# Reading a nanobody interface on a halobacterial DUF7344 protein

An arginine sits on a helix in a patch otherwise rich in glutamate and aspartate, with a few prolines and hydrophobic side chains for company. This patch belongs to our target, a DUF7344 domain-containing protein from Halobacteria, and the binder is a nanobody. Every structure here is computed, and every change in binding reflects how a prediction model rates that variant's interface, with nothing measured.

Target sequence: MSFNSPNEQKWAERWDQLFDVLSAEPRREIIISLRDAPPDQRVPLPDAAESPNQSMDSETLAIKLRHHHLPKLADVGYVHWESEPFCAQRGPNFAEAEFIVEKVFESIEEIPDSLLKNCRVLGELGADD

Starting nanobody: EVQLVESGGGVVQPGGSLRLSCAASGFTLYGYNMAWYRQAAGIERELIASISFAGITDYVDSVKGRFTISRDNSENTMYLQMNSLRAEDTGLYYCARLTLRRMTPVYWGQGTLVTVSS

In silico complex, binder last:
């Protein structure tokens, strides 16, 4: 068994997994896209993981999603995903990731400007109109 | 269950004012992009005003300076203050919750009717 004392280690490991999942922009974008969609709806990939601030082209992103990001999200139960069609949906533990995202949005006015850079592309979105 | 309920529509004379409300339930307004759309008879719904999760507002040219979108997160309600109303403002007004990046409507209210007539 890879665990030492299962009960004493589980909540620390669970929090570590949560923050590890949230440490990459493509994974955060997937979580937000699934949050935006109705709970049982599938979202298309790589579209759901794209960001205006990301310079990575869609082909490279799709490779990283398949080989790294989606397996990581699936391992913790936050996301189910399929290769064909390439899409994602909420997993059984999605509420854990959603909790953190909701708390961040609840406090949006208190977030330091340096952390809002990725969330502050609304001017660019307005220009795309 | 996500629900959006519009209210505050009615009949008003040209030059008058109305304030529309959109009460949200099943989610909290903070963290979501929201918008007002308008549908005149025989026309597709058109976006007229939006407010981002960060509070940034945008308007179509035809309502700029006359309409103000706002929200009150503590009341979980979005508003549209409409001033200097014109006959062409007549229509059904819908609130919508939008996706973060593409600003695409996902949930709609039932609409509230605004009639501007002399």
């Amino acid at each position: 068994m890879s665990f030492n004392s299962p009960n004493e280690q589980k909540w620390a490991e669970r929090w570590d997994q949560l923050f590890d999942v949230l440490s990459a922009e493509p994974r955060r974008e997937i979580i937000i896209s699934l949050r935006d969609a109705p709970p049982d709806q599938r979202v298309p990939l790589p579209d759901a993981a794209e960001s205006p601030n990301q310079s990575m082209d869609s082909e490279t992103l799709a490779i990283k999603l398949r080989h790294h990001h989606l397996p990581k999200l699936a391992d913790v139960g936050y996301v189910h995903w399929e290769s064909e069609p390439f899409c994602a949906q909420r997993g059984p533990n999605f509420a854990e990731a959603e909790f953190i995202v909701e708390k961040v949005f609840e406090s949006i006015e208190e977030i330091p400007d340096s952390l809002l850079k990725n969330c502050r592309v609304l001017g660019e979105l307005g220009a795309d109109d | 269950e996500v629900q959006l309920v519009e209210s505050g529509g009615g009949v008003v004379q040209p030059g008058g004012s109305l304030r529309l409300s959109c009460a949200a339930s099943g989610f909290t307004l903070y963290g979501y992009n929201m918008a007002w759309y308008r549908q005149a008879a025989g026309i597709e719904r058109e976006l007229i005003a939006s407010i981002s999760f960060a509070g940034i507002t945008d308007y179509v040219d035809s309502v700029k300076g006359r309409f103000t979108i706002s929200r009150d997160n503590s009341e979980n309600t979005m508003y549209l203050q409409m001033n200097s109303l014109r006959a062409e403002d007549t229509g059904l007004y819908y609130c919508a919750r939008l996706t973060l990046r593409r600003m695409t409507p996902v949930y709609w209210g039932q609409g509230t009717l605004v009639t501007v007539s002399s």

Numbering runs sequentially along each chain, with no antibody scheme. In the starting model, the nanobody's first binding loop, CDR1, lies against that arginine, target R35, and against F105 and E106. CDR2 meets a hydrophobic patch around target F105 and I108, while CDR3 covers target I32, D36 and P38 and reaches nearby acidic residues. Each candidate is built on the current lead, the best design so far, and compared with it.

## 1. Y32L

Binder Y32, in CDR1, rests against target R35, and this candidate makes it a leucine. Should Y32L be made, recognition of the target is predicted to deteriorate sharply. The model cannot place the variant with confidence, so there are no new contacts to read. A flat aromatic ring may suit arginine's charged group in a way that leucine cannot. Y32 stays.

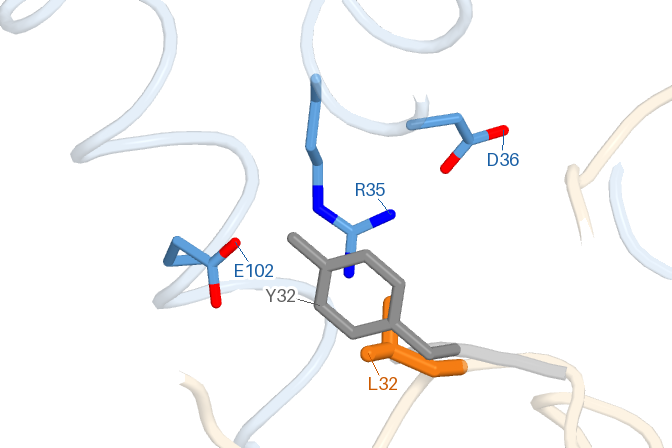
Y32L laid onto the earlier design's pose, with the old side chain in gray, the new one in orange, and target R35, D36 and E102 in blue. Each close-up shows one of several predicted models, with close polar atoms joined by dashes; only those that persist from model to model count as bonds in the text.

## 2. L100V

In CDR3, L100 touches target I32 and hydrogen-bonds through its backbone to target D36. As long as L100V is included, the binder is expected to underperform the current lead by a wide margin. No reliable pose emerges. Valine is shorter and branches next to the backbone, so it may fall short of I32 or strain the loop. The substitution is dropped.

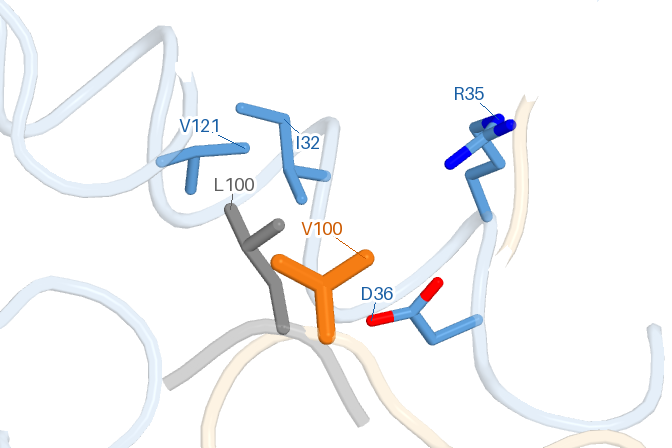
L100V beside target I32, R35, D36 and V121.

## 3. R101H

Binder R101, also in CDR3, forms a salt bridge with target E29 and leans on target P52. After R101H, the binder shows parity in predicted affinity with the current lead. Histidine hydrogen-bonds to E29 and still meets P52, which suggests that a polar partner can do this job without a full positive charge. With nothing gained, the current lead keeps R101.

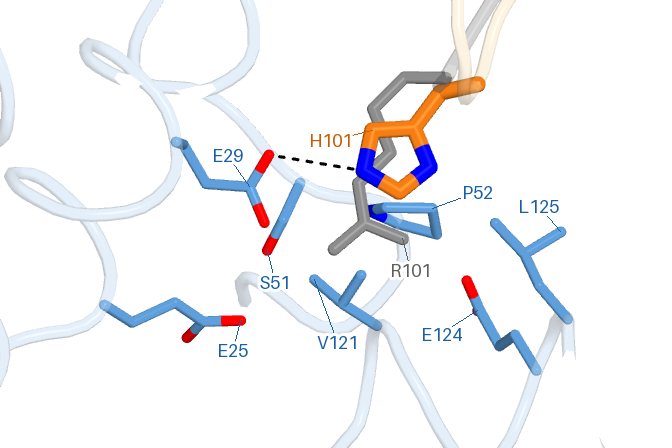
R101H with nearby target residues, including E25, E29 and P52.

## 4. Y30K

The ring of binder Y30, in CDR1, lies against target F105 and E106, and here lysine takes its place. Relative to the current lead, Y30K is predicted to bind better.

K30 gives up F105 but stays against E106, hydrogen-bonds to that residue's backbone and forms a salt bridge with target E109. A flexible chain with a positive tip plausibly suits this acidic stretch of helix better than a ring does. Y30K is carried forward.

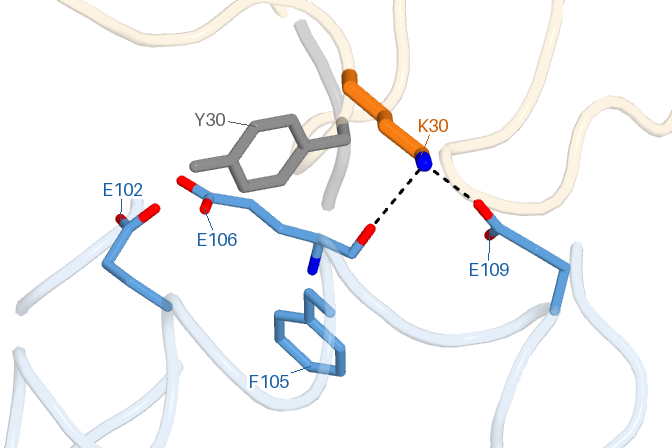
Y30K next to target E102, F105, E106 and E109.

## 5. G31R

G31 in CDR1 has no side chain, and its backbone hydrogen-bonds to target R35. With G31R, modelled binding comes out far weaker than for the current lead. The model finds no convincing arrangement for the complex. Arginine may crowd a close backbone approach, and it would also bring positive charge near R35. Glycine remains.

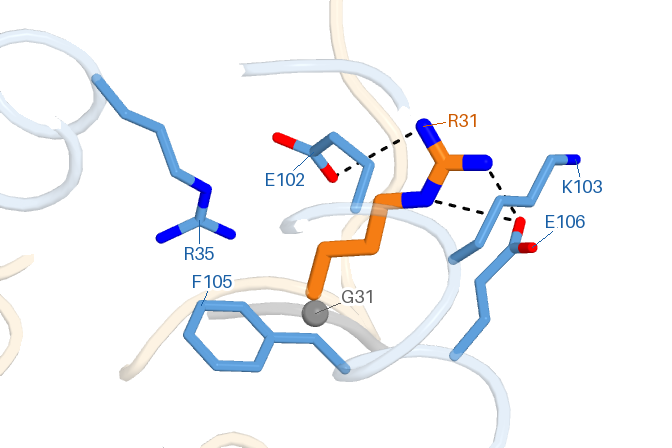
G31R among target R35, E102, K103, F105 and E106.

## 6. I56M

Binder I56, in CDR2, only grazes target L125, and this candidate swaps it for methionine. With I56M, computed binding comes out about equal to that of the current lead. Methionine just brushes target D128 instead. The position seems too peripheral for either side chain to contribute much, and I56 is retained.

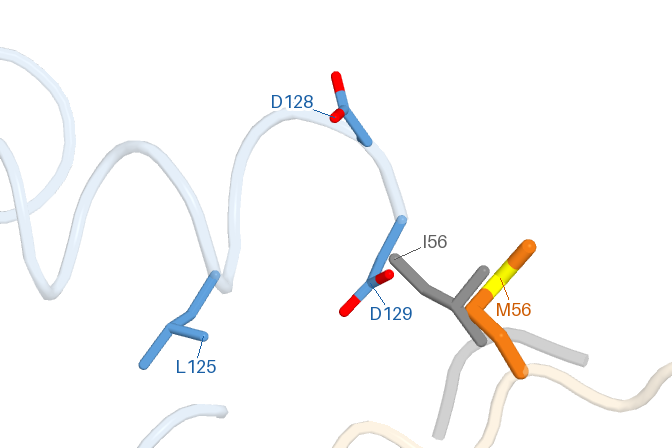
I56M near target L125, D128 and D129.

## 7. Y107I

Y107, at the end of CDR3, sits against P38 in a target loop. Should Y107I be made, recognition of the target is expected to deteriorate severely.

Isoleucine still touches P38, but binder V106 loses its own contact with that proline, while binder R97 gains a hydrogen bond to the backbone of target R35. Aromatic rings stack well on proline, so tyrosine may seat this end of the loop in a way isoleucine cannot. Y107 stays.

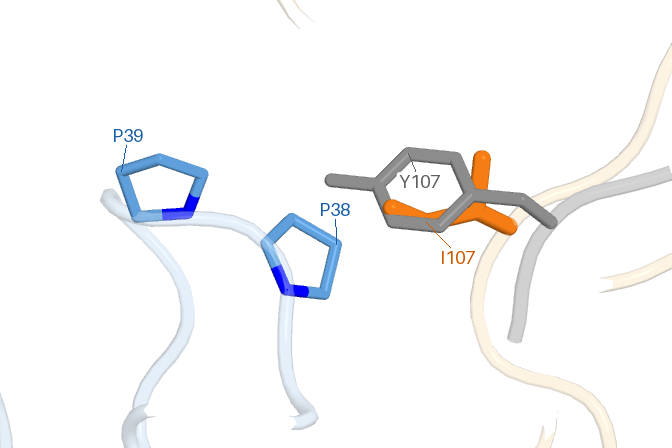
Y107I with target P38 and P39.

## 8. L100Y

In the current lead, CDR3's L100 contacts target I32, F105 and L125, and its backbone bonds to target D36. As long as L100Y is included, the binder is predicted to outbind the current lead.

Tyrosine preserves the I32, F105 and D36 interactions, trades L125 for target V121, and hydrogen-bonds to the V121 backbone. Taken with the valine result, this suggests that the position rewards reach, with the hydroxyl offering a polar anchor at the far end. Y100 joins K30 in the current lead.

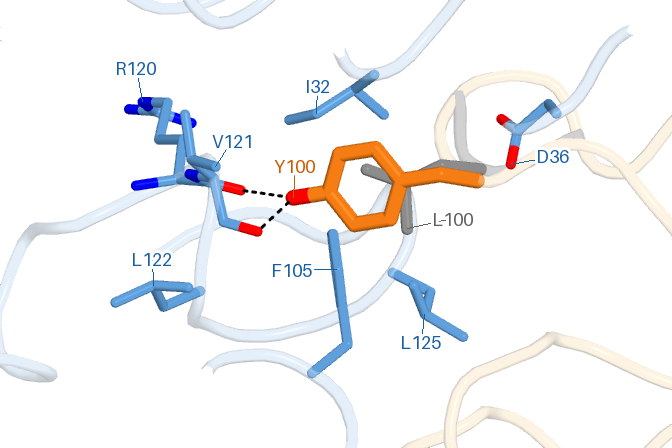
L100Y amid target residues including I32, D36, F105, V121 and L125.

## 9. T99G

Binder T99, in CDR3, nestles against target D36, and glycine removes its side chain. After T99G, the binder shows a loss in predicted affinity relative to the current lead. G99 hardly reaches D36. Lost packing is a likely cause, perhaps along with a floppier loop, and threonine is kept.

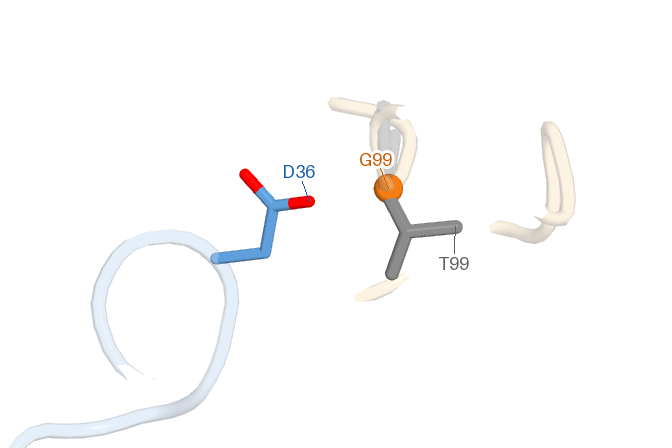
T99G beside target D36.

## 10. G31D and F53G

This candidate changes CDR1's G31, whose backbone bonds to target R35, and CDR2's F53, which lies on target F105, I108 and L125. Owing to G31D and F53G together, the modelled complex weakens greatly.

There is no trustworthy pose to inspect. Aspartate may crowd position 31, as arginine perhaps does, and glycine at 53 would leave the hydrophobic patch uncovered. The effects cannot be separated, and neither substitution is kept.

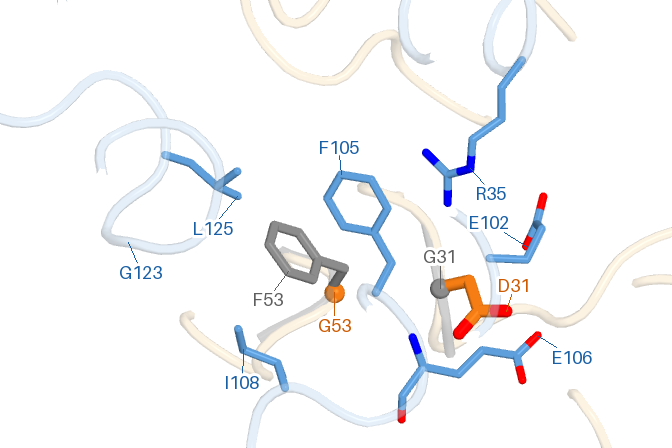
G31D and F53G laid onto the earlier design's pose, with target residues including R35, F105, I108 and L125.

## 11. Y32G and R101K

Binder Y32 now hydrogen-bonds to target E102 as well as resting on R35, while binder R101 pairs with target E29 and touches P52. Relative to the current lead, the combination of Y32G and R101K is predicted to bind far worse.

The model settles on no dependable placement. Losing the CDR1 ring is the likelier cause, given Y32L and the tolerance for histidine at 101, but lysine is not tested alone. Both substitutions are set aside.

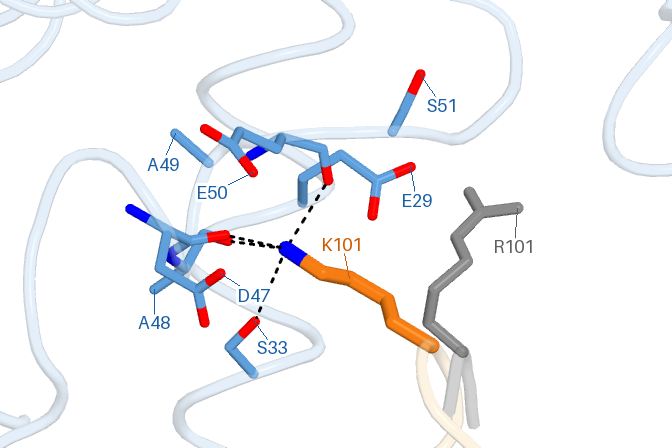
R101K with target residues including E29, D47 and E50.

## 12. F53I and R102K

F53 in CDR2 covers target F105, I108 and L125, and R102 in CDR3 makes salt bridges with target D47 and E50. With F53I and R102K, predicted binding comes out stronger than for the current lead.

I53 holds on to F105 and I108, and K102 keeps the bridge to D47, but they let go of L125 and E50 respectively. These contacts do not explain the gain, and neither substitution can be credited alone. Both enter the current lead.

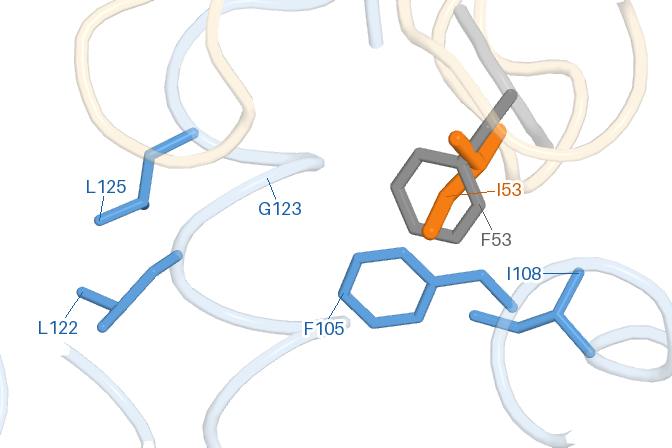
F53I facing target F105, I108, L122, G123 and L125.

## 13. R97Y and R101H

At the base of CDR3, R97 hydrogen-bonds to the backbone of target D36, while binder R101 still engages target E29 and P52. Should R97Y and R101H be made, recognition of the target is predicted to deteriorate steeply. The pose is too uncertain to interpret. Since R101H alone is neutral in an earlier background, suspicion falls on R97Y. Neither is adopted.

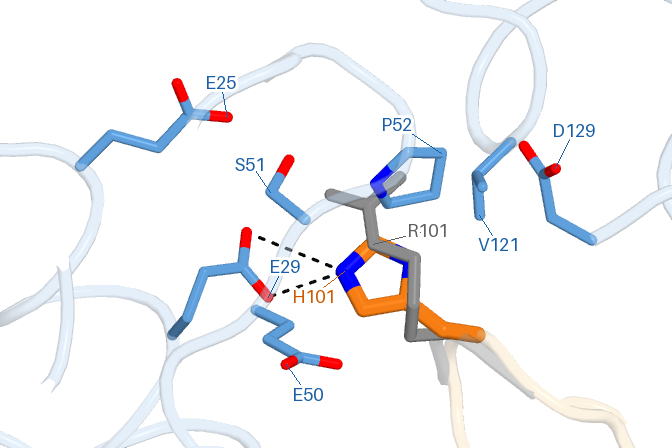
R101H with target residues including E25, E29, E50 and P52.

## 14. R97Y

Here tyrosine replaces binder R97, the partner of target D36's backbone, with no other change. As long as R97Y is included, the binder is expected to fall far behind the current lead.

Tyrosine still bonds to the D36 backbone, binder Y100 gains contact with target L125, and binder R101 adds a salt bridge to target E124. The contacts therefore leave the loss unexplained. Arginine's charge or flexibility may matter beside this acidic surface, and R97 stays.

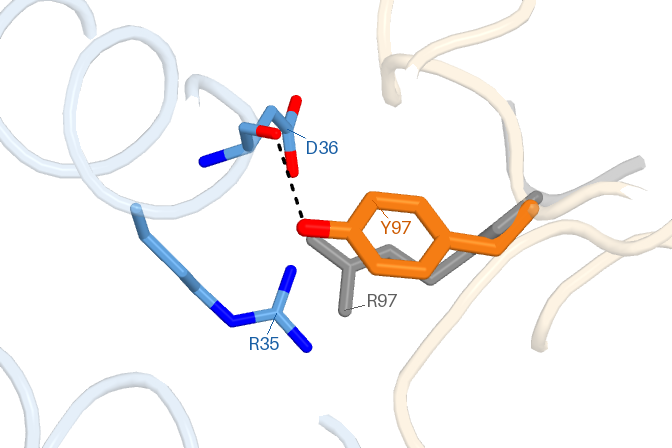
R97Y next to target R35 and D36.

## 15. R97E

This substitution reverses the charge of binder R97, which donates a hydrogen bond to the backbone of target D36. After R97E, the binder shows a large loss in computed affinity relative to the current lead. Glutamate makes only glancing contact with D36. Its charged form cannot donate that bond and is probably repelled by the aspartate. Along with R97Y, this points to a preference for positive charge, and arginine is retained.

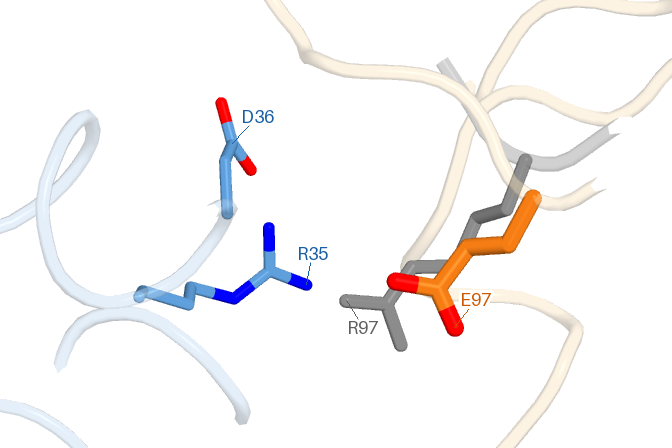
R97E alongside target R35 and D36.

## 16. V106L

Binder V106, in CDR3, sits against target P38, and leucine is larger by one carbon. Owing to V106L, the complex is predicted to weaken. Leucine contacts target A37 instead of P38, which suggests that the compact valine fits better against the proline. V106 is kept.

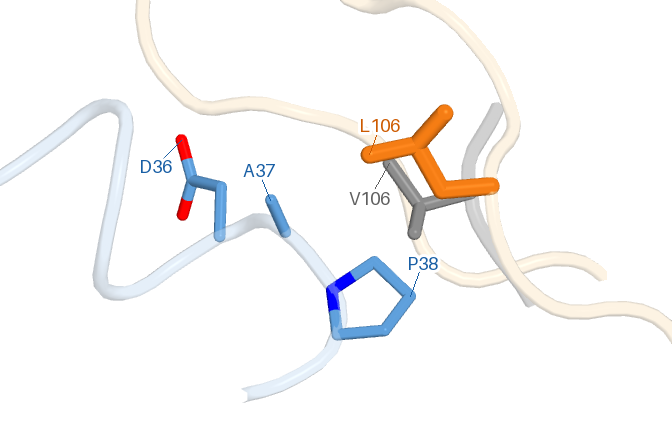
V106L with target D36, A37 and P38.

## What this target wants from a binder

The best design overall is candidate 12, which carries Y30K, F53I, L100Y and R102K. Its predicted binding ranks far above that of the start, and the model is moderately confident in its interface.

Final nanobody: EVQLVESGGGVVQPGGSLRLSCAASGFTLKGYNMAWYRQAAGIERELIASISIAGITDYVDSVKGRFTISRDNSENTMYLQMNSLRAEDTGLYYCARLTYRKMTPVYWGQGTLVTVSS

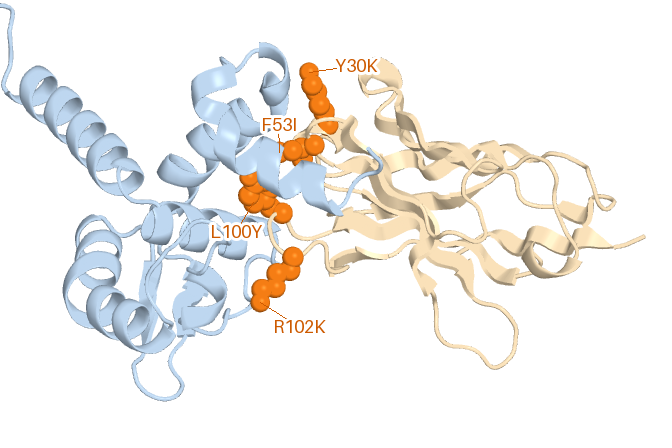
The whole final complex, with the target in pale blue, the binder in pale orange and the side chains that differ from the start as orange spheres.

The predictions favor a close fit around target R35 and D36. In CDR1, that means glycine at 31 for the backbone bond to R35, and tyrosine at 32 to lie against it and reach target E102. In CDR3, it means arginine at 97, threonine at 99 and the backbone of 100, all engaging D36.

On the hydrophobic surfaces, they favor a long side chain at binder 100, with tyrosine the best of those tried, covering target I32 and F105. Binder 53 meets target F105 and I108 as either phenylalanine or isoleucine. Target P38 is best served by a compact valine at binder 106 and an aromatic ring at 107.

Around the acidic rim, the favored binder residues are positive or polar: lysine at 30 for target E106 and E109, arginine or histidine at 101 for target E29, and a basic residue at 102 for target D47. Binder 56 appears to matter little.

The predictions argue against removing the rings at binder 32 or 107, shortening 99 or 100, enlarging 106, putting a bulky charged side chain at 31, or trading R97 for tyrosine or glutamate.